The starting design was a nanobody that sat against a mostly helical surface of its target, a DNA-binding MarR family transcriptional regulator from Hungatella.

Target sequence: MYESNIIWLLKQLNISLDQYGREEMKDEDITPSQGWVLNYLFSCGEQAKYATDIHAESGISRAAISSILKGLKKGGYIEMRAVSGDDRKKGITLTAKAYRAREMIESVLKRQMERLCSGLSGEELELFTYTLNRMISNIKTDCVKEE

Starting design: QVQLVESGGGSVQAGGSLRLSCAASGNTSRLQTMGWFRQAPGKEREGVAALSKQWFFTYYADSVKGRFTVSLDNAKNTVYLQMNSLKPEDTALYYCAAVTRYSGSSAIPEEDVDYWGQGTQVTVSA

A model of the two together, with the target as the first chain:
């Protein structure tokens, strides 16, 4: 009974979150995933960052991260520069445009989180997070090898 | 459990800068938000700055906006507080704080703090 609903609910939630974020960020022409990556980069301060750091932090696939970064570069929010002649590894820096948009981006993501979690207790959110992480672990390739 | 160890406190003159660090050790995977509180002599402890680990939302008290910056190095489980343009009013004992419950993007309520550091003294001379 509960199993029949979980996958469809997760898909529907993801679609709804994406639609909400796109409408809230349309003036800056950035996606919710792009906003998250920008917030991560803002949180790093002066630390040098690479796509591998974003992958390690988020668990988002390398291909998806590459697509996100390409969009941010096209939009003028980041620059990418090769490290000592290695074009495969590029350092990521925020532009003045990104810093001008920072407060708007953070505000939109905060509103999205607040709306998503409205009426939910801290205990409910903690249990949901724990359960979701367990499900992610169950489906990951590394965890599958134990079966 | 989680242990929080602060460092970087000290004495500076007004207009100076200090950088505080707080290294978290133990079972840090459940931490949701880390931040800084301070307590000046004769005053109640107040929230200074915070950063959520999942969405990287930041909070700053109005008195420190534009002067203080919180940042995170998840690889080292370390949160930093860069304090610039320090004023004598910033003199306080600064505490690292961590929360394991979801707390959103706002200030950490003191009653929700699950782990405290021992505190590090910051003294700003006129």
């Amino acid at each position: 009974m509960y199993e029949s609903n979980i996958i469809w609910l997760l898909k529907q939630l993801n679609i709804s979150l994406d639609q909400y974020g796109r409408e809230e960020m349309k003036d800056e022409d950035i996606t919710p995933s792009q906003g998250w990556v920008l917030n991560y980069l803002f949180s790093c301060g002066e630390q040098a960052k690479y796509a591998t750091d974003i992958h390690a932090e988020s668990g988002i696939s390398r291909a998806a991260i590459s697509s996100i970064l390409k969009g941010l570069k096209k939009g003028g929010y980041i620059e990418m520069r090769a490290v000592s002649g290695d074009d495969r590894k590029k350092g990521i820096t925020l532009t003045a445009k990104a810093y001008r948009a920072r407060e708007m981006i953070e505000s939109v993501l905060k509103r999205q989180m607040e709306r998503l979690c409205s009426g939910l207790s801290g205990e409910e959110l903690e249990l949901f997070t724990y359960t979701l992480n367990r499900m992610i672990s169950n489906i990951k390739t590394d965890c599958v090898k134990e079966e | 459990q989680v242990q929080l160890v602060e460092s970087g406190g000290g004495s500076v003159q007004a207009g100076g800068s200090l950088r505080l660090s707080c290294a978290a050790s133990g079972n840090t995977s459940r931490l949701q938000t880390m931040g800084w509180f301070r307590q000046a002599p004769g005053k109640e402890r107040e929230g200074v700055a915070a950063l959520s680990k999942q969405w990287f939302f930041t909070y700053y008290a109005d008195s420190v906006k534009g002067r203080f910056t919180v940042s995170l190095d998840n690889a080292k489980n370390t949160v930093y507080l860069q304090m610039n343009s320090l004023k004598p009013e910033d003199t306080a004992l600064y505490y690292c704080a961590a929360v394991t419950r979801y707390s959103g993007s706002s200030a950490i309520p003191e009653e929700d703090v699950d782990y405290w550091g021992q505190g590090t003294q910051v003294t700003v001379s006129a």

All structures and effects on binding here were computed predictions, not measurements. Numbering runs sequentially along each chain rather than following an antibody scheme.

The binder's CDR2 loop supplied most of the interface. Its Trp55, Phe56 and Phe57 formed an aromatic row against the target's Trp36, Asn39, Tyr40, Leu109 and Met113. Nearby, binder Leu51 rested on target Ser43, and binder Thr58 hydrogen-bonded to target Glu106 and Lys110. Framework residues Leu72 to Asn74 met the target's Ser43, Gln47 and Glu57. Tyr102 of CDR3 lay on target Met113, Cys117 and Leu125, while Arg30 of CDR1 formed a salt bridge with target Glu126. Each trial mutated the best design so far, called the parent.

## Trial 1: Gln32His

With Gln32His in the binder, predicted affinity for the target rose. Neither glutamine nor histidine held a steady target contact from this CDR1 position, so the effect was presumably indirect. Elsewhere, binder Phe56 gained a backbone hydrogen bond to target Asn39, and binder Phe57 replaced it against target Trp36. Binder Trp55 and Tyr102 lost their packing against target Leu109 and Met113, respectively. This mixed exchange did not clearly explain the gain. His32 was carried forward.

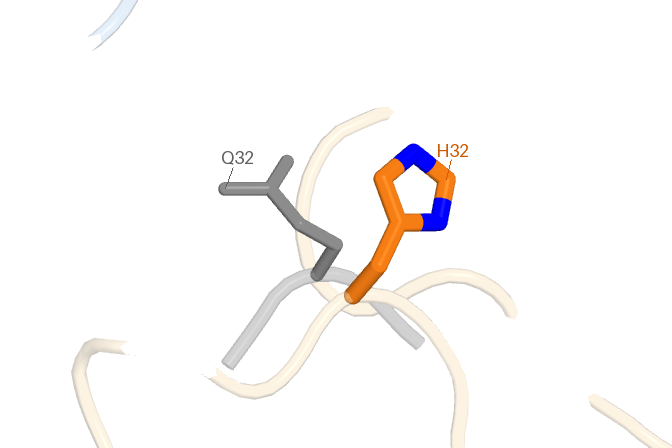
Gln32His, with the old side chain gray and the new one orange; target residues, blue in close-ups, are too distant to be drawn here. In every panel, a dashed line is a polar contact in that particular model; the description keeps to bonds found in a majority of the models.

## Trial 2: Val99Thr

Val99Thr probably left the binder holding the target less tightly, according to the prediction. This CDR3 position had no lasting contact with the target before or after. Threonine has nearly the shape of valine but trades a methyl group for a hydroxyl, which may have disturbed the loop's own packing, although the contacts offered no explanation. Val99 stayed.

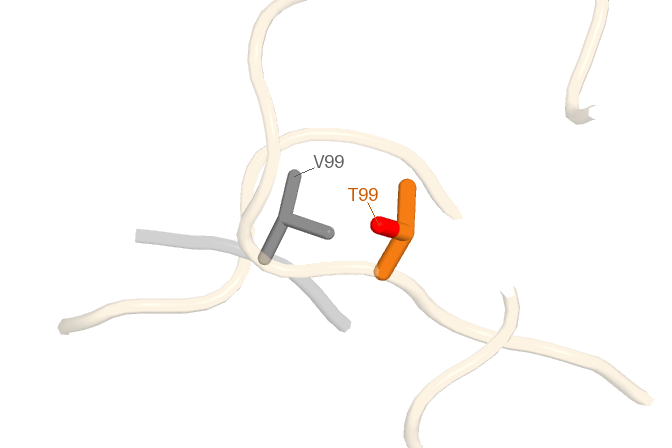
Val99Thr, with no target residue near enough to be drawn.

## Trial 3: Tyr102Phe

In the Tyr102Phe variant, modelled binding was weaker than in the parent. The parent's CDR3 tyrosine only grazed target Glu114, Gly122 and Leu125, whereas phenylalanine, lacking the hydroxyl, settled onto the nonpolar Met113, Cys117 and Leu125 of the target.

CDR2 also rearranged. Its Gln54 and Phe56 gained contact with target Trp36, but Phe57 came away from target Trp36 and Met113, and Phe56 lost its hydrogen bond to target Asn39. Closer packing in one loop may therefore have cost more in another. The mutation was dropped.

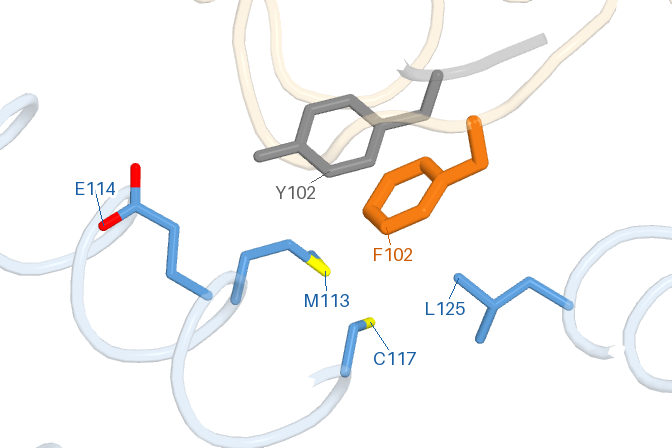
Tyr102Phe beside target Met113, Glu114, Cys117 and Leu125.

## Trial 4: Leu51Val + Phe57Asp

When the binder carried Leu51Val + Phe57Asp, its predicted affinity fell sharply. In the parent's CDR2, Leu51 touched target Ser43, and Phe57 nestled among target Trp36, Glu106, Leu109, Lys110 and Met113. The variant could not be placed reliably on the target. A short, charged aspartate would be a poor substitute for a ring in that largely hydrophobic site, especially beside a glutamate. Valine also shortened the reach of position 51, however, so the blame could not be divided. Neither mutation was kept.

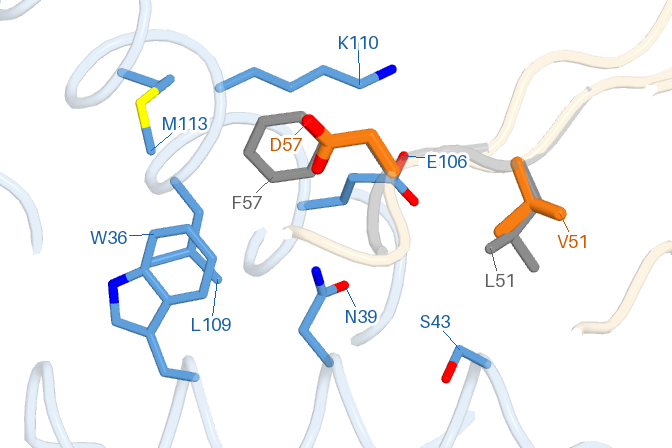
Leu51Val + Phe57Asp laid onto the parent's pose, with target Trp36, Ser43, Glu106, Leu109 and Met113 among the residues drawn.

## Trial 5: Trp55Glu + Arg101His

Trp55Glu + Arg101His was predicted to leave the binder attached far less tightly. Trp55 in CDR2 had leaned on target Met113 and made a backbone hydrogen bond to target Asn39. Arg101 in CDR3 had lain against target Glu123 and formed a salt bridge with target Glu126. No trustworthy pose emerged for the variant. Glutamate put a charge where a ring had covered methionine, and the shorter, mostly neutral histidine was unlikely to preserve the salt bridge. Either could have done the harm, and both were discarded.

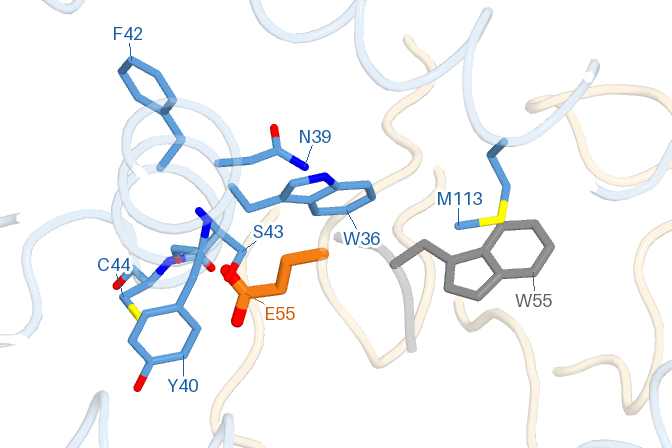
Trp55Glu, with the variant laid onto the parent's pose, near target residues including Trp36, Asn39, Tyr40 and Met113.

## Trial 6: Phe57Trp

In the Phe57Trp variant, the computed hold on the target was far weaker than in the parent. Phenylalanine had fitted between target Trp36 and the helix bearing Leu109 and Met113, but with tryptophan the binder found no dependable placement. Since the side chain remained aromatic, the likely difficulty was size or shape: a site suited to a single ring may not admit a fused pair. The binder kept Phe57.

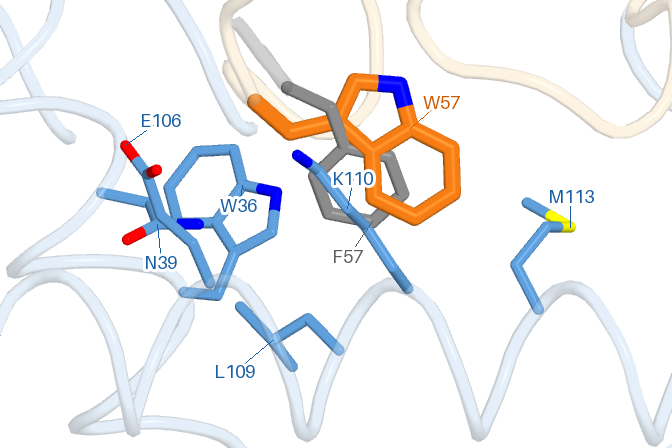
Phe57Trp with target Trp36, Asn39, Glu106, Leu109, Lys110 and Met113.

## Trial 7: Phe56Leu + Thr58Trp

With Phe56Leu + Thr58Trp, the binder's expected affinity dropped steeply. In the parent, Phe56 lay against target Asn39, Tyr40, Ser43 and Glu57, and Thr58 tied CDR2 to target Glu106 and Lys110 through hydrogen bonds. The variant's pose was too uncertain for new contacts to be read. One mutation removed a flat packing surface and the other added bulk at a small polar position, and this trial could not separate their effects. The parent was unchanged.

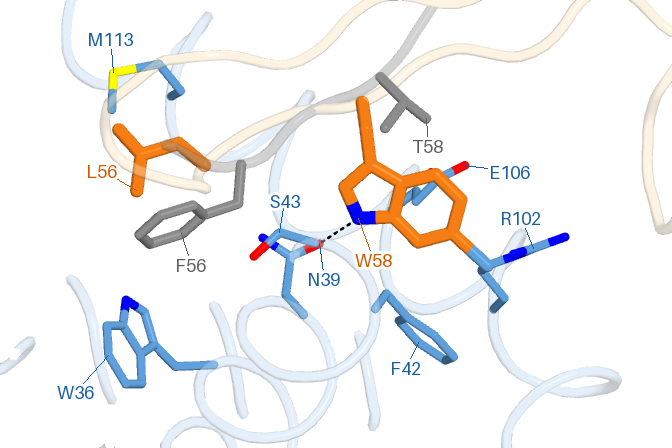
Phe56Leu + Thr58Trp amid target residues including Trp36, Asn39, Ser43, Arg102 and Glu106.

## Trial 8: Thr58His

Thr58His, as modelled, left the binder holding the target about as tightly as before. Like threonine, histidine made side-chain and backbone hydrogen bonds to target Glu106. It gave up the bond to target Lys110, added one to target Glu103 and rested against target Arg102. Other contacts shifted too, including the loss of the bond from binder Leu72 to target Gln47. Gains and losses apparently balanced, suggesting that this position could accept another hydrogen-bonding side chain. With no clear benefit, Thr58 was retained.

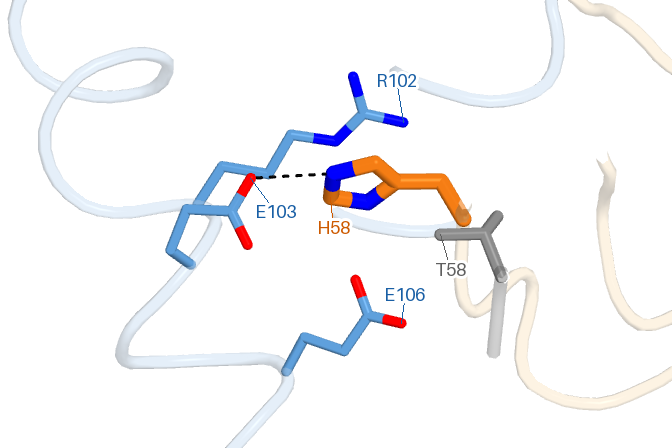
Thr58His beside target Arg102, Glu103 and Glu106.

## Trial 9: Leu51Gly

In the Leu51Gly variant, predicted binding was much weaker than in the parent. Leucine had touched only Ser43 on the target, yet without its side chain no convincing complex was obtained. So large a loss from so modest a contact suggested a structural role, with leucine bracing CDR2 where glycine would leave a gap and a more flexible backbone. The mutation was rejected.

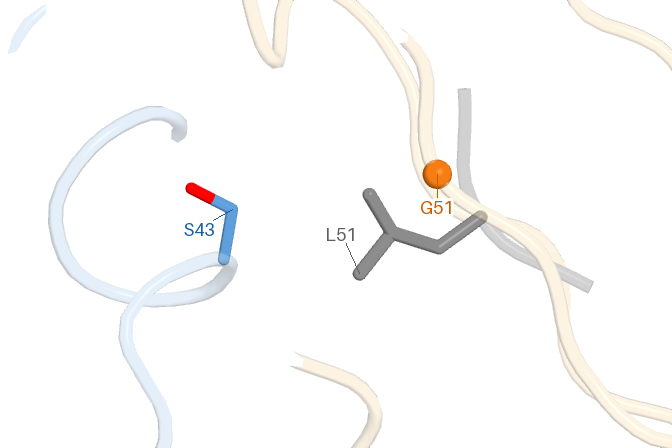
Leu51Gly with target Ser43.

## Trial 10: Arg30His + Arg101Trp

Once the binder carried Arg30His + Arg101Trp, its computed affinity fell a long way. In the parent, Arg30 merely brushed target Glu126, and histidine there made no steady contact. At binder position 101, tryptophan lay against target Gly122, Leu125 and Glu126, but arginine's salt bridge to that glutamate was gone. Target Trp36 also switched partners from binder Phe57 to Phe56. Removing positive charge beside an acidic patch plausibly cost more than the new packing returned, though neither mutation was tested alone. Both arginines stayed.

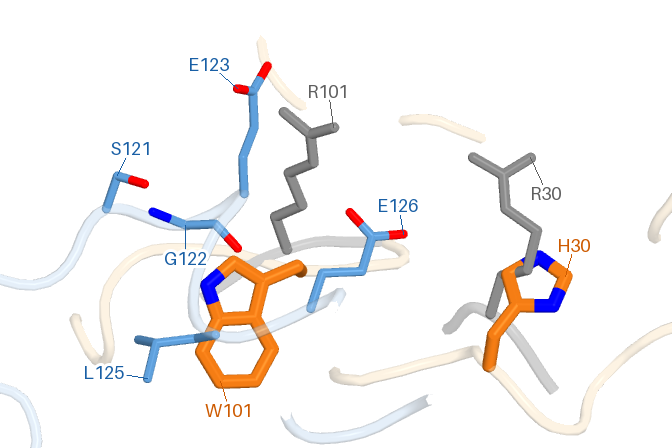
Arg30His + Arg101Trp near target Ser121, Gly122, Glu123, Leu125 and Glu126.

## Trial 11: Leu51Asn

Leu51Asn was expected to leave the binder less tightly bound. Asparagine only skimmed target Ser43, where leucine had packed, and binder Phe56 lost its backbone hydrogen bond to target Asn39. New packing by binder Trp55 on target Cys117 and binder Arg101 on target Glu126 evidently did not compensate. The loss was milder than with glycine, consistent with a position that benefited from both bulk and nonpolar character. Leu51 remained.

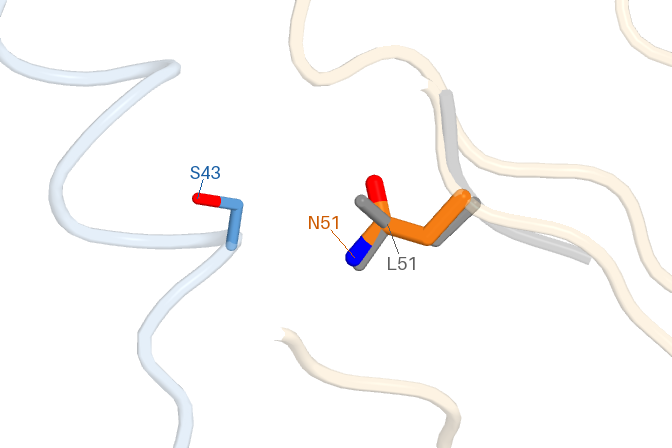
Leu51Asn beside target Ser43.

## Trial 12: Phe56Leu

In the variant with Phe56Leu alone, the modelled association was far weaker than in the parent. Leucine kept the backbone hydrogen bond to target Asn39 and still met target Tyr40 and Ser43, but no longer packed against target Asn39 or Glu57. The neighbouring binder residues Phe57 and Thr58 also lost their hold on target Glu106. The broad ring thus seemed to help seat this whole stretch of CDR2, and its removal could have sufficed for the loss in trial 7. Phe56 was kept.

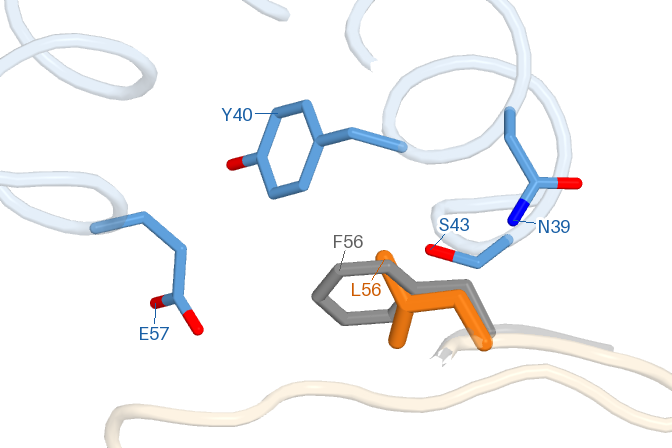
Phe56Leu with target Asn39, Tyr40, Ser43 and Glu57.

## Trial 13: Trp55Tyr

With Trp55Tyr in CDR2, the binder's predicted affinity rose. Tyrosine preserved the packing against target Met113 and the backbone hydrogen bond to target Asn39, and added contact with target Trp36. The smaller ring probably fitted more comfortably between the target's tryptophan and methionine while still offering an aromatic face. This variant became the parent.

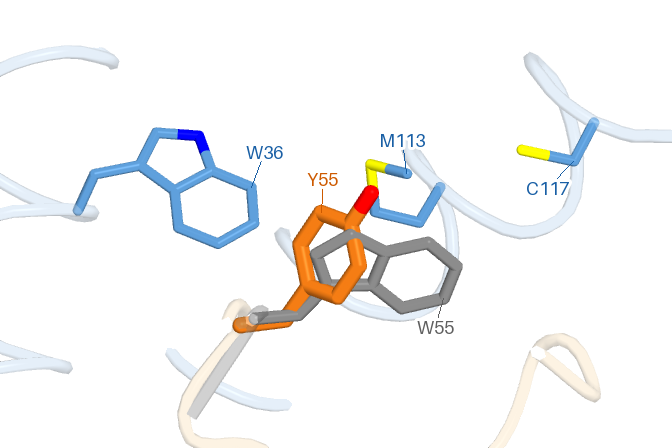
Trp55Tyr beside target Trp36, Met113 and Cys117.

## Trial 14: Leu31Ile + Gly104Ile

Leu31Ile + Gly104Ile was computed to leave the binder gripping the target more tightly. Position 31 in CDR1 had no steady target contact with either side chain. In CDR3, Gly104 had scarcely reached target Glu114, whereas isoleucine lay across target Met113, Glu114 and Cys117. Binder Tyr102 also gained packing against target Glu126. Covering that partly nonpolar helix surface was a plausible source of the gain, but an indirect contribution from Ile31 could not be excluded. Both mutations were carried forward.

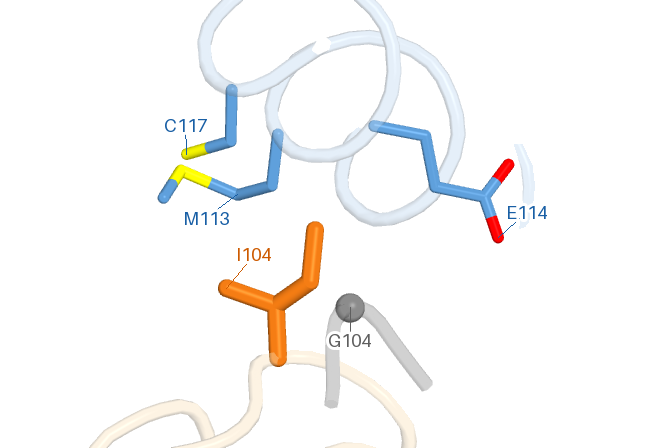
Gly104Ile with target Met113, Glu114 and Cys117.

## Trial 15: Lys53Arg

In the Lys53Arg variant, predicted binding was about as strong as in the parent. Lysine and arginine alike made only glancing contact with target Glu57 from this CDR2 position. Exchanging one long, positive side chain for another at the edge of the interface apparently changed little, and Lys53 stayed.

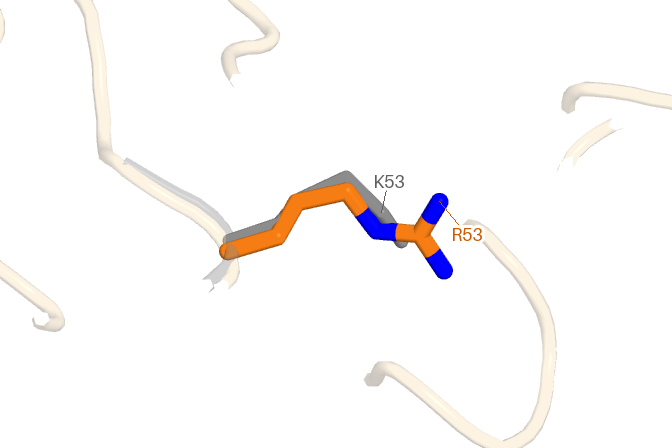
Lys53Arg, with no target residue close enough to be shown.

## The resulting design

The best design came from trial 14 and carried Leu31Ile + Gln32His + Trp55Tyr + Gly104Ile. It was predicted to bind far better than the starting design, and its interface was modelled with confidence.

Final sequence: QVQLVESGGGSVQAGGSLRLSCAASGNTSRIHTMGWFRQAPGKEREGVAALSKQYFFTYYADSVKGRFTVSLDNAKNTVYLQMNSLKPEDTALYYCAAVTRYSISSAIPEEDVDYWGQGTQVTVSA

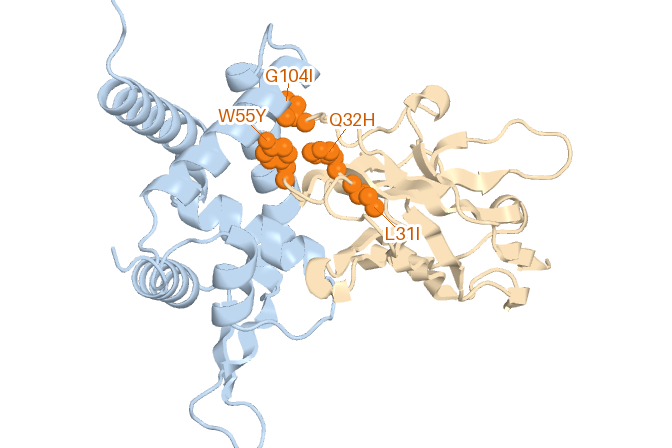
The whole final complex, with the target pale blue, the binder pale orange and the side chains that differ from the start as orange spheres.

## What this target wants from a binder

The predictions favored an aromatic CDR2 core with rings of particular sizes: Tyr55 against target Trp36 and Met113, Phe56 against target Asn39, Tyr40 and Ser43, and Phe57 among target Trp36, Leu109 and Met113. Around it, they favored nonpolar leucine at binder position 51 and, at 58, a side chain able to hydrogen-bond to target Glu106, either threonine or histidine. Framework residues 72 to 74 also contacted the target but were never varied.

In CDR3, the preferred design had isoleucine at 104 over target Met113 and Cys117, and kept Val99, Arg101 and Tyr102. In CDR1, His32 helped without steady target contact. The evidence for the binder's Ile31, Ile104, Arg30 and Arg101 came only from paired mutations.

The predictions argued against leucine at binder position 56, a larger ring at 57, and glycine or asparagine at 51. Paired mutations also cautioned against putting acidic residues into the aromatic row or stripping positive charge from beside target Glu126.